The target is the transport-associated protein from Leptolyngbya boryana.

Target sequence: MTSSLLSKIPPERVGLTGEYDHSGLAKRVLQAFQAEFSSEELEGVRVTQRGKIVVLLGSVADDHMLARLVWIALRAEGAIGVETTGIRLK

Starting binder sequence: MREIRRFERRFKRLRRKLNRKGYPKLGRNVIKLFRFMVSPSGSSRRRRERRRLFTIIVVEMASNPRLKKIEKEFMDLIFELLDFLRRRR

Predicted structure:
Amino acid sequence: MTSSLLSKIPPERVGLTGEYDHSGLAKRVLQAFQAEFSSEELEGVRVTQRGKIVVLLGSVADDHMLARLVWIALRAEGAIGVETTGIRLK
Amino acid sequence: MREIRRFERRFKRLRRKLNRKGYPKLGRNVIKLFRFMVSPSGSSRRRRERRRLFTIIVVEMASNPRLKKIEKEFMDLIFELLDFLRRRR
């Protein structure tokens, strides 16, 4: 368990093991995707961040998958938004 | 189709809840999204607009604690409709 109170790391900069990571939000979002989707389903999907905004890039199979990715991303600690302008449907 | 009308009534109920809570613009966007989702149009521009509208709606609901229950209802409804539409293809 990571304690942000002890380290004062901004939530969007908390890495996978609780360390400071400039891309921590993006990495945690990708990890959450990997818990719900196979590597084949996620092929071509990239996750980055602009501060507290999760940015999704690449391609997804359909609108159902995209809606799930957006929903998962918004649940990540430190996220206040999601951008999907860089996503295409296959 | 009988199922599409049932979905429409559920989306309209969501809009009425949003109106009562003081978010009529969000309610209009929810109905606009429903119309986009059930439209036969397949243009890439139309699909991009639909995705943008969905993202705007869900971000606005997620950022507002007063809308937590409505957000869950909206997402459940979205997934049910998407699953229904996928089965018909």

Every structure and binding outcome described here was predicted by computation, and none was measured.

## Val58→Glu and Glu71→Asp

The variant with Val58→Glu and Glu71→Asp was predicted to bind about as well as the starting binder, which remained the working design. Val58, in the binder's third helix, and Glu71, in its fourth, had both rested against the target's Trp71. Their replacements left that ring and formed salt bridges with the target's Arg75. Contact with target Leu74 persisted and was joined by the binder's Ala62, so the gains may have offset the lost packing.

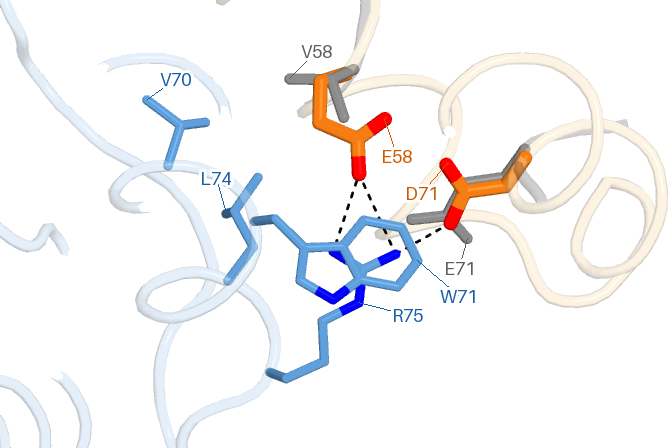
Val58→Glu and Glu71→Asp beside target Val70, Trp71, Leu74 and Arg75, with old side chains in gray, new ones in orange and target residues in blue. In every panel, a dashed line is a polar contact in that particular model; the text follows the consensus of the predictions, so the two can differ.

## Phe54→Leu

On this prediction, Phe54→Leu made binding much weaker. Phe54, in the third helix, had lain against Ala67 and Val70 on a target helix. With leucine, the binder could not be placed reliably on the target. Leucine is also hydrophobic, so the ring's size and flat shape probably mattered.

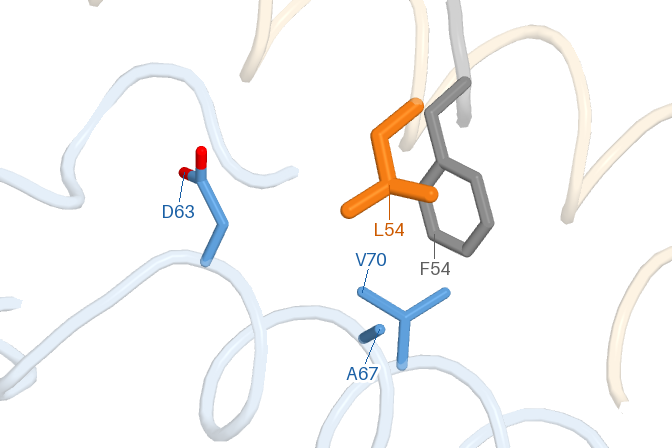
Phe54→Leu with target Asp63, Ala67 and Val70.

## Glu71→Gly and Arg86→Ile

There was reason to expect that Glu71→Gly with Arg86→Ile weakened binding sharply. Glu71 had touched the target's Trp71, while Arg86, near the binder's end, had formed a salt bridge with target Asp62 and leaned on His64. Glycine has no side chain and isoleucine no charge to maintain those contacts. No dependable bound arrangement emerged, and this variant alone could not divide the blame.

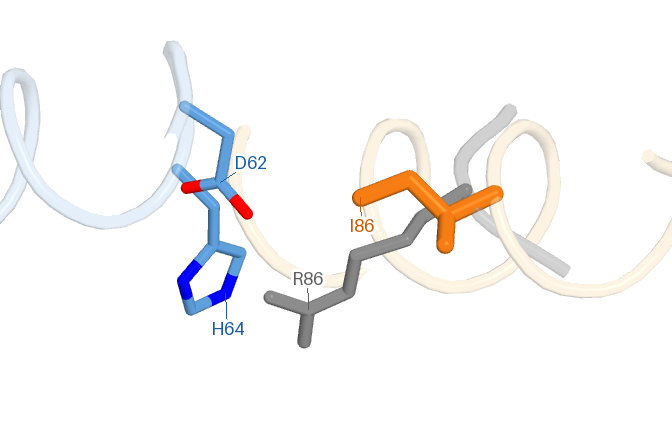
Arg86→Ile with target Asp62 and His64.

## Ser63→Asn and Lys72→Glu

With Ser63→Asn and Lys72→Glu, the modelled interaction gained a great deal of strength, and this variant became the working design. Ser63, in the third helix, had made no lasting contact, but the longer asparagine hydrogen-bonded to the backbone of Ile80 in a target loop. Position 72, in the fourth helix, had no consistent target contact with either charge. The new bond is the visible explanation, although neither mutation was tested alone.

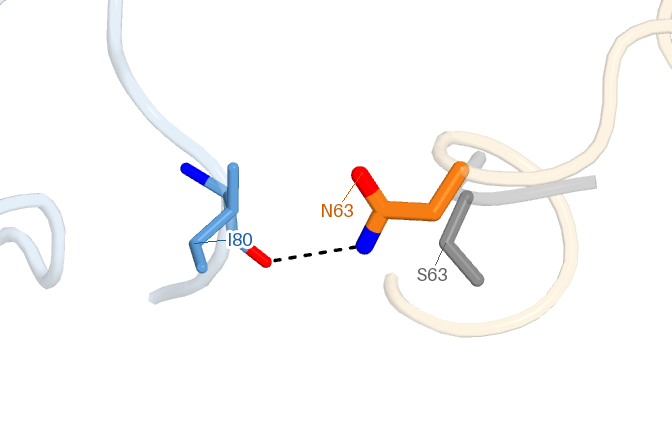
Ser63→Asn with target Ile80.

## Arg51→Ile and Met75→Leu

Carrying Arg51→Ile and Met75→Leu, the binder was predicted to be far weaker than the working design. Position 51, in the third helix, still touched the target's Leu66, and position 75, in the fourth, still touched its Trp71. The binder's Arg86 even gained a hydrogen bond to target His64. These contacts do not explain the decline, though both mutations swapped a long, flexible side chain for a shorter, branched one.

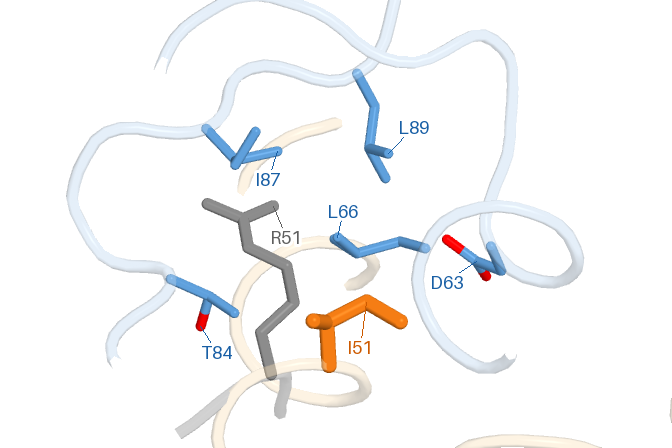
Arg51→Ile with target Asp63, Leu66, Thr84, Ile87 and Leu89.

## Phe79→Tyr

Once Phe79→Tyr was in the sequence, predicted affinity was much lower. Phe79, in the fourth helix, had nestled against the target's His64, Ala67 and Arg68. Tyrosine kept the last two but lost His64, suggesting that in this setting the added hydroxyl changed how the ring sat.

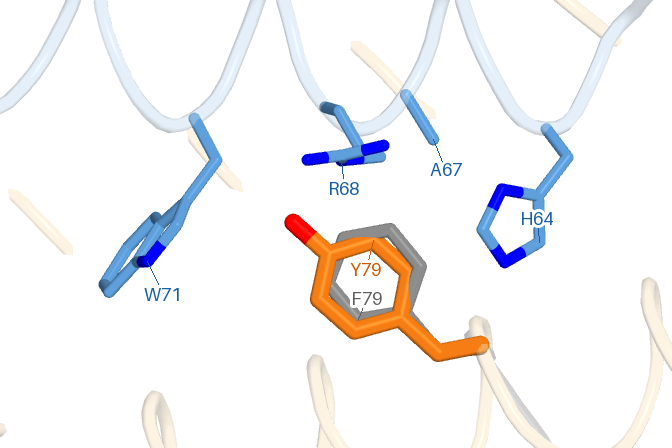
Phe79→Tyr with target His64, Ala67, Arg68 and Trp71.

## Val59→Thr

The Val59→Thr variant was a stronger binder in the model and became the working design. Valine, in the third helix, had touched the target's Leu74 and Gly81, while threonine touched only Leu74. Elsewhere, the binder's Glu71 gained a hydrogen bond to target Trp71, and its Arg86 came away from target His64. Threonine is about valine's size but more polar, which may suit this spot, though the contacts give no clear cause.

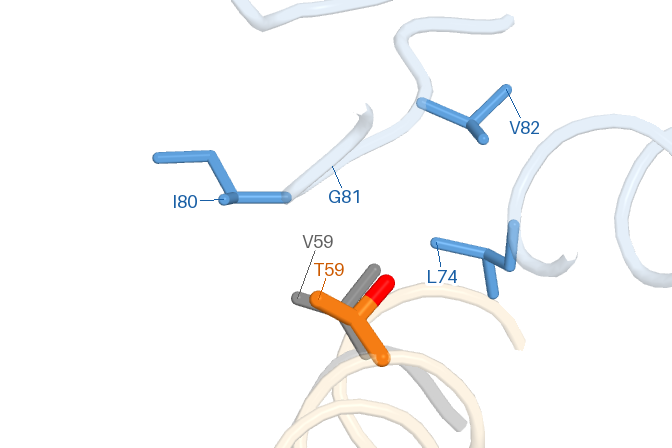
Val59→Thr with target Leu74, Ile80, Gly81 and Val82.

## Leu82→Ala

The prediction for Leu82→Ala was much weaker binding. Leucine, in the fourth helix, had fitted against the target's Asp63 and His64, whereas alanine only grazed His64. The binder's Arg86 regained contact with that histidine but apparently could not replace the missing bulk. Even polar target residues offer carbon surfaces for a hydrophobic side chain to cover.

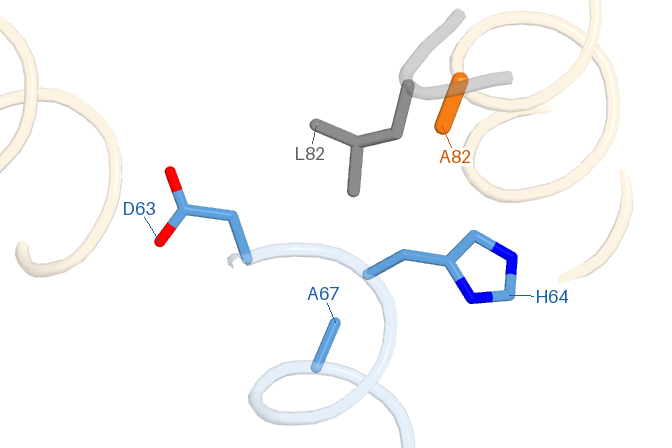
Leu82→Ala with target Asp63, His64 and Ala67.

## Thr55→Ile

Thr55→Ile was expected to strengthen binding, and it was carried into the working design. Threonine, in the third helix, had only brushed the target's Val82 and Thr84. Isoleucine settled against target Val70, which the binder's Phe54 also touched. Extending this hydrophobic cluster probably outweighed the loss of contact between binder Thr59 and target Leu74.

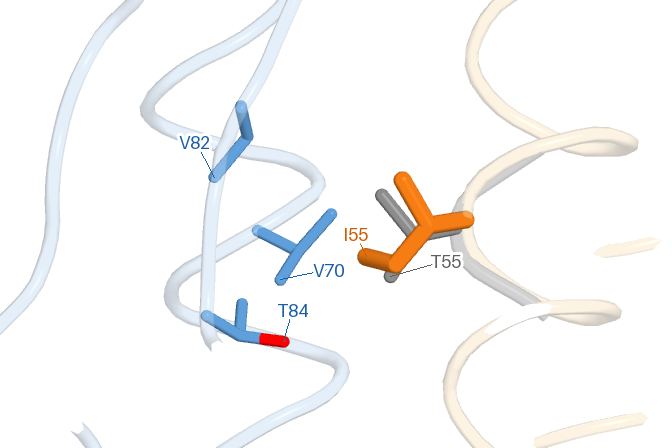
Thr55→Ile with target Val70, Val82 and Thr84.

## Arg51→His and Ile78→Leu

With Arg51→His and Ile78→Leu, the computed interaction lost strength against the working design. By now Arg51 both lay on the target's Leu66 and hydrogen-bonded to the backbone at Thr84 and Ile87. Histidine kept Leu66, touched Leu89 and bonded to Asp63, but gave up those backbone bonds, a plausible cause of the decline.

Position 78, in the fourth helix, skimmed target Ala67 before and after. At the target's Trp71, binder Val58 gained contact while Glu71 lost its hydrogen bond.

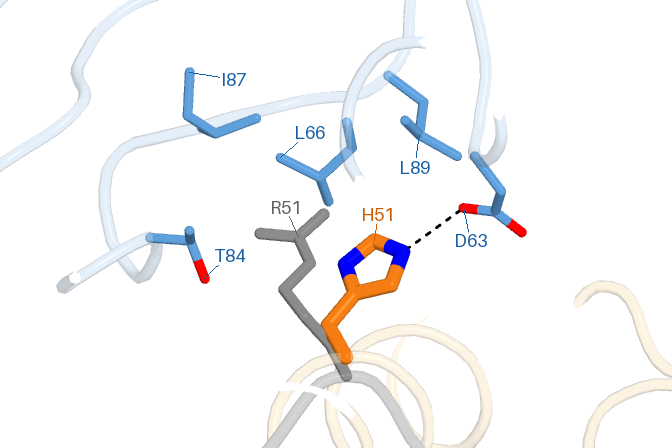
Arg51→His with target Asp63, Leu66, Thr84, Ile87 and Leu89.

## Glu71→Gly

Carrying Glu71→Gly alone, the binder was predicted to be much like the working design, which was retained. Glycine gave up the hydrogen bond and most of the contact with the target's Trp71, but binder Val58 now met that ring and may have compensated. This points toward Arg86→Ile as the damaging half of the earlier pair, although the binder had changed since then.

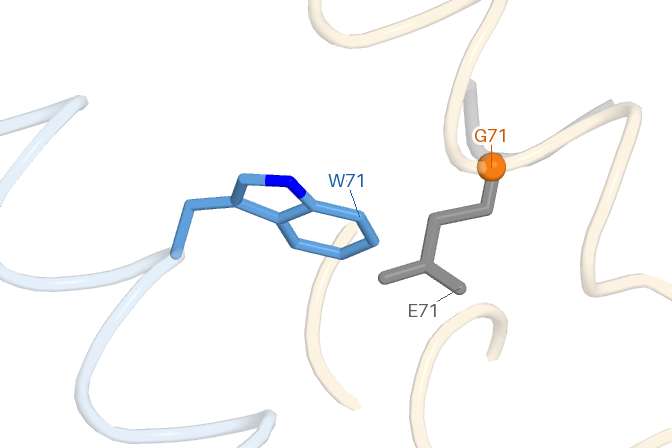
Glu71→Gly with target Trp71.

## Arg51→Ala

With Arg51→Ala in place, computed affinity fell steeply. Alanine scarcely reached the target's Leu66, and the backbone bonds to Thr84 and Ile87 were gone, as was binder Glu71's bond to target Trp71. Arginine seems to do two jobs here, covering leucine with its carbon chain and donating hydrogen bonds from its tip.

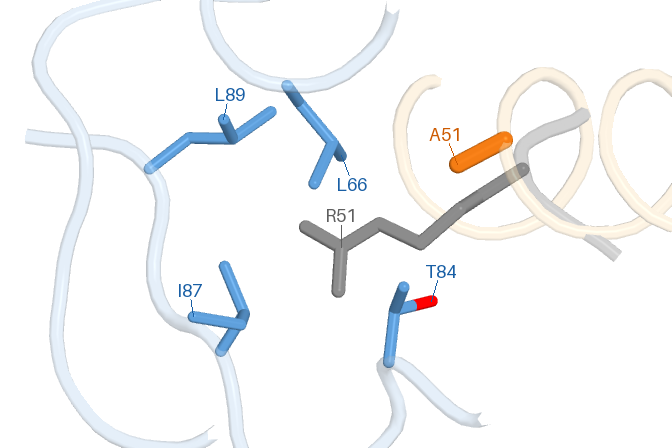
Arg51→Ala with target Leu66, Thr84, Ile87 and Leu89.

## Ile56→Gln and Leu82→Ala

The variant combining Ile56→Gln and Leu82→Ala was a weaker predicted binder than the working design. Position 56, in the third helix, made no regular contact with either side chain. Ala82 again lost the target's Asp63 and hardly met His64, while binder Ile55 picked up target Thr84. Given the earlier result for Leu82→Ala alone, the missing leucine was the likely cause.

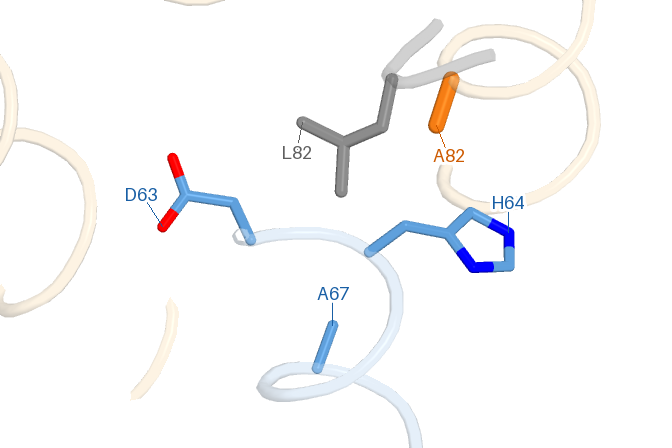
Leu82→Ala with target Asp63, His64 and Ala67.

## Phe79→Arg

On this prediction, Phe79→Arg made binding far weaker. The ring had by now spanned the target's His64, Ala67, Arg68 and Trp71, but arginine kept only a glancing contact with His64. Binder Glu71 also lost its hydrogen bond. A flexible, positive side chain is probably a poor substitute for a flat hydrophobic one, especially beside the target's positive Arg68.

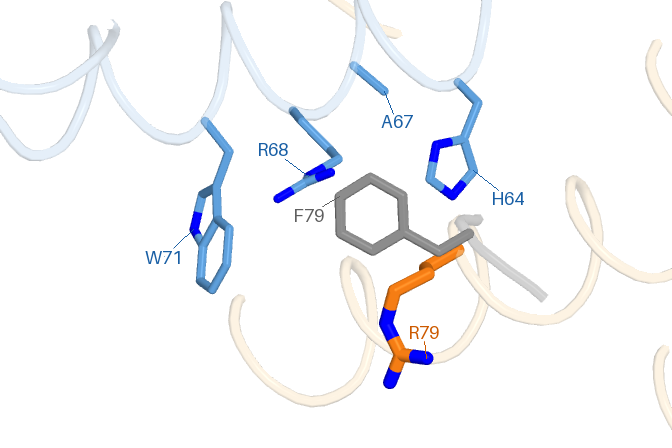
Phe79→Arg with target His64, Ala67, Arg68 and Trp71.

## Val58→Ala and Phe79→Tyr

There was reason to expect weaker binding from Val58→Ala with Phe79→Tyr. Alanine retained little of valine's contact with the target's Leu74. Tyrosine held on to target Ala67 and Arg68 but lost His64 and Trp71, and binder Glu71's hydrogen bond disappeared. Both positions gave up packing, so either could have contributed.

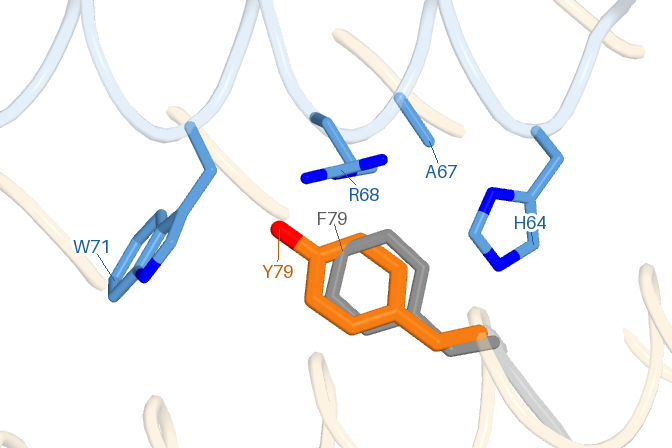
Phe79→Tyr with target His64, Ala67, Arg68 and Trp71.

## Asp76→Gly and Phe79→Tyr

With Asp76→Gly and Phe79→Tyr, the modelled interaction kept roughly the strength of the working design, which stayed unchanged. Position 76, in the fourth helix, had no stable target contact before or after. This time tyrosine preserved all of phenylalanine's contacts, and binder Glu72 also reached the target's Trp71. Glycine may have let the helix adjust around the hydroxyl, suggesting that tyrosine is tolerable when the ring stays fully seated.

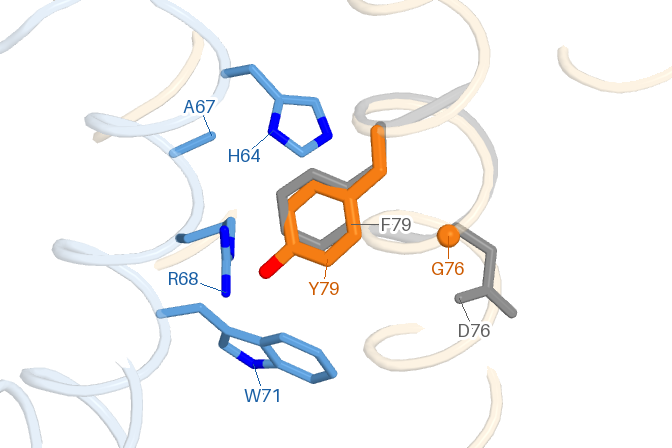
Phe79→Tyr and Asp76→Gly with target His64, Ala67, Arg68 and Trp71.

## Ile55→Val and Leu82→Ala

Carrying Ile55→Val and Leu82→Ala, the binder was expected to be weaker than the working design. Valine still reached the target's Val70, but alanine once more left Asp63 and most of His64 uncovered. Binder Arg51 gained a salt bridge to target Asp63, and binder Thr59 returned to target Leu74. Those gains apparently fell short, and the loss of Leu82 again seems the likeliest cause.

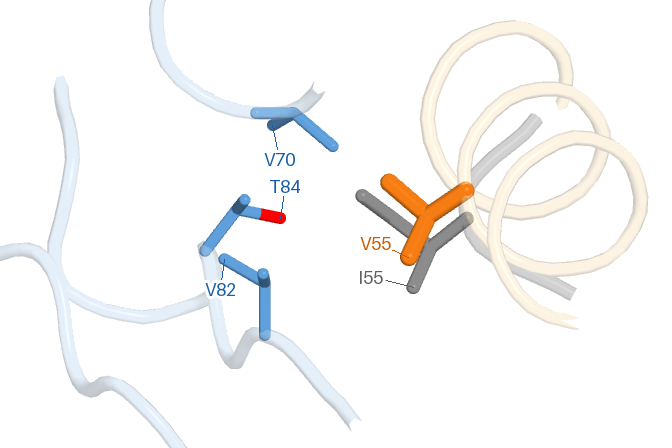
Ile55→Val with target Val70, Val82 and Thr84.

## What this target wants from a binder

The best design carried Thr55→Ile, Val59→Thr, Ser63→Asn and Lys72→Glu. It was predicted to bind far better than the starting binder, with a confidently modelled interface.

Final sequence: MREIRRFERRFKRLRRKLNRKGYPKLGRNVIKLFRFMVSPSGSSRRRRERRRLFIIIVTEMANNPRLKKIEEEFMDLIFELLDFLRRRR

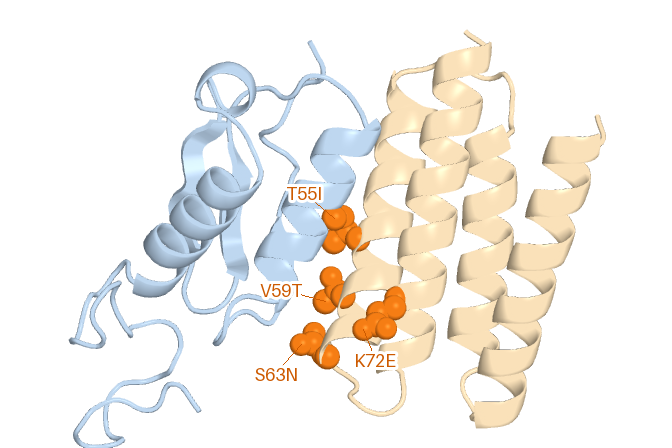
The final complex, with the target in pale blue, the binder in pale orange and the side chains that differ from the start as orange spheres.

The predictions favor hydrophobic coverage of the target helix running from His64 to Leu74. On the binder's third helix, that means an aromatic Phe54 over Ala67 and Val70, isoleucine at 55 against Val70, and Val58 and Ala62 on Leu74. On the fourth, it means Met75 against Ala67 and Trp71, a fully seated Phe79 ring reaching from His64 to Trp71, and a bulky Leu82 against Asp63 and His64.

Around that core, the favored design placed polar groups on the target's loops and neighboring backbone. Binder Arg51 reached Thr84 and Ile87 while covering Leu66, Asn63 bonded to Ile80, and Arg86 paired with Asp62, though the last two were never changed in isolation. Threonine was preferred over valine at binder position 59, and Glu71 appeared dispensable.

The predictions argue against shrinking binder Phe54 or Leu82, shortening Arg51, or putting a positive charge at position 79. Tyrosine there offered no gain at best, and new contacts elsewhere did not make up for losses at Arg51 or Leu82.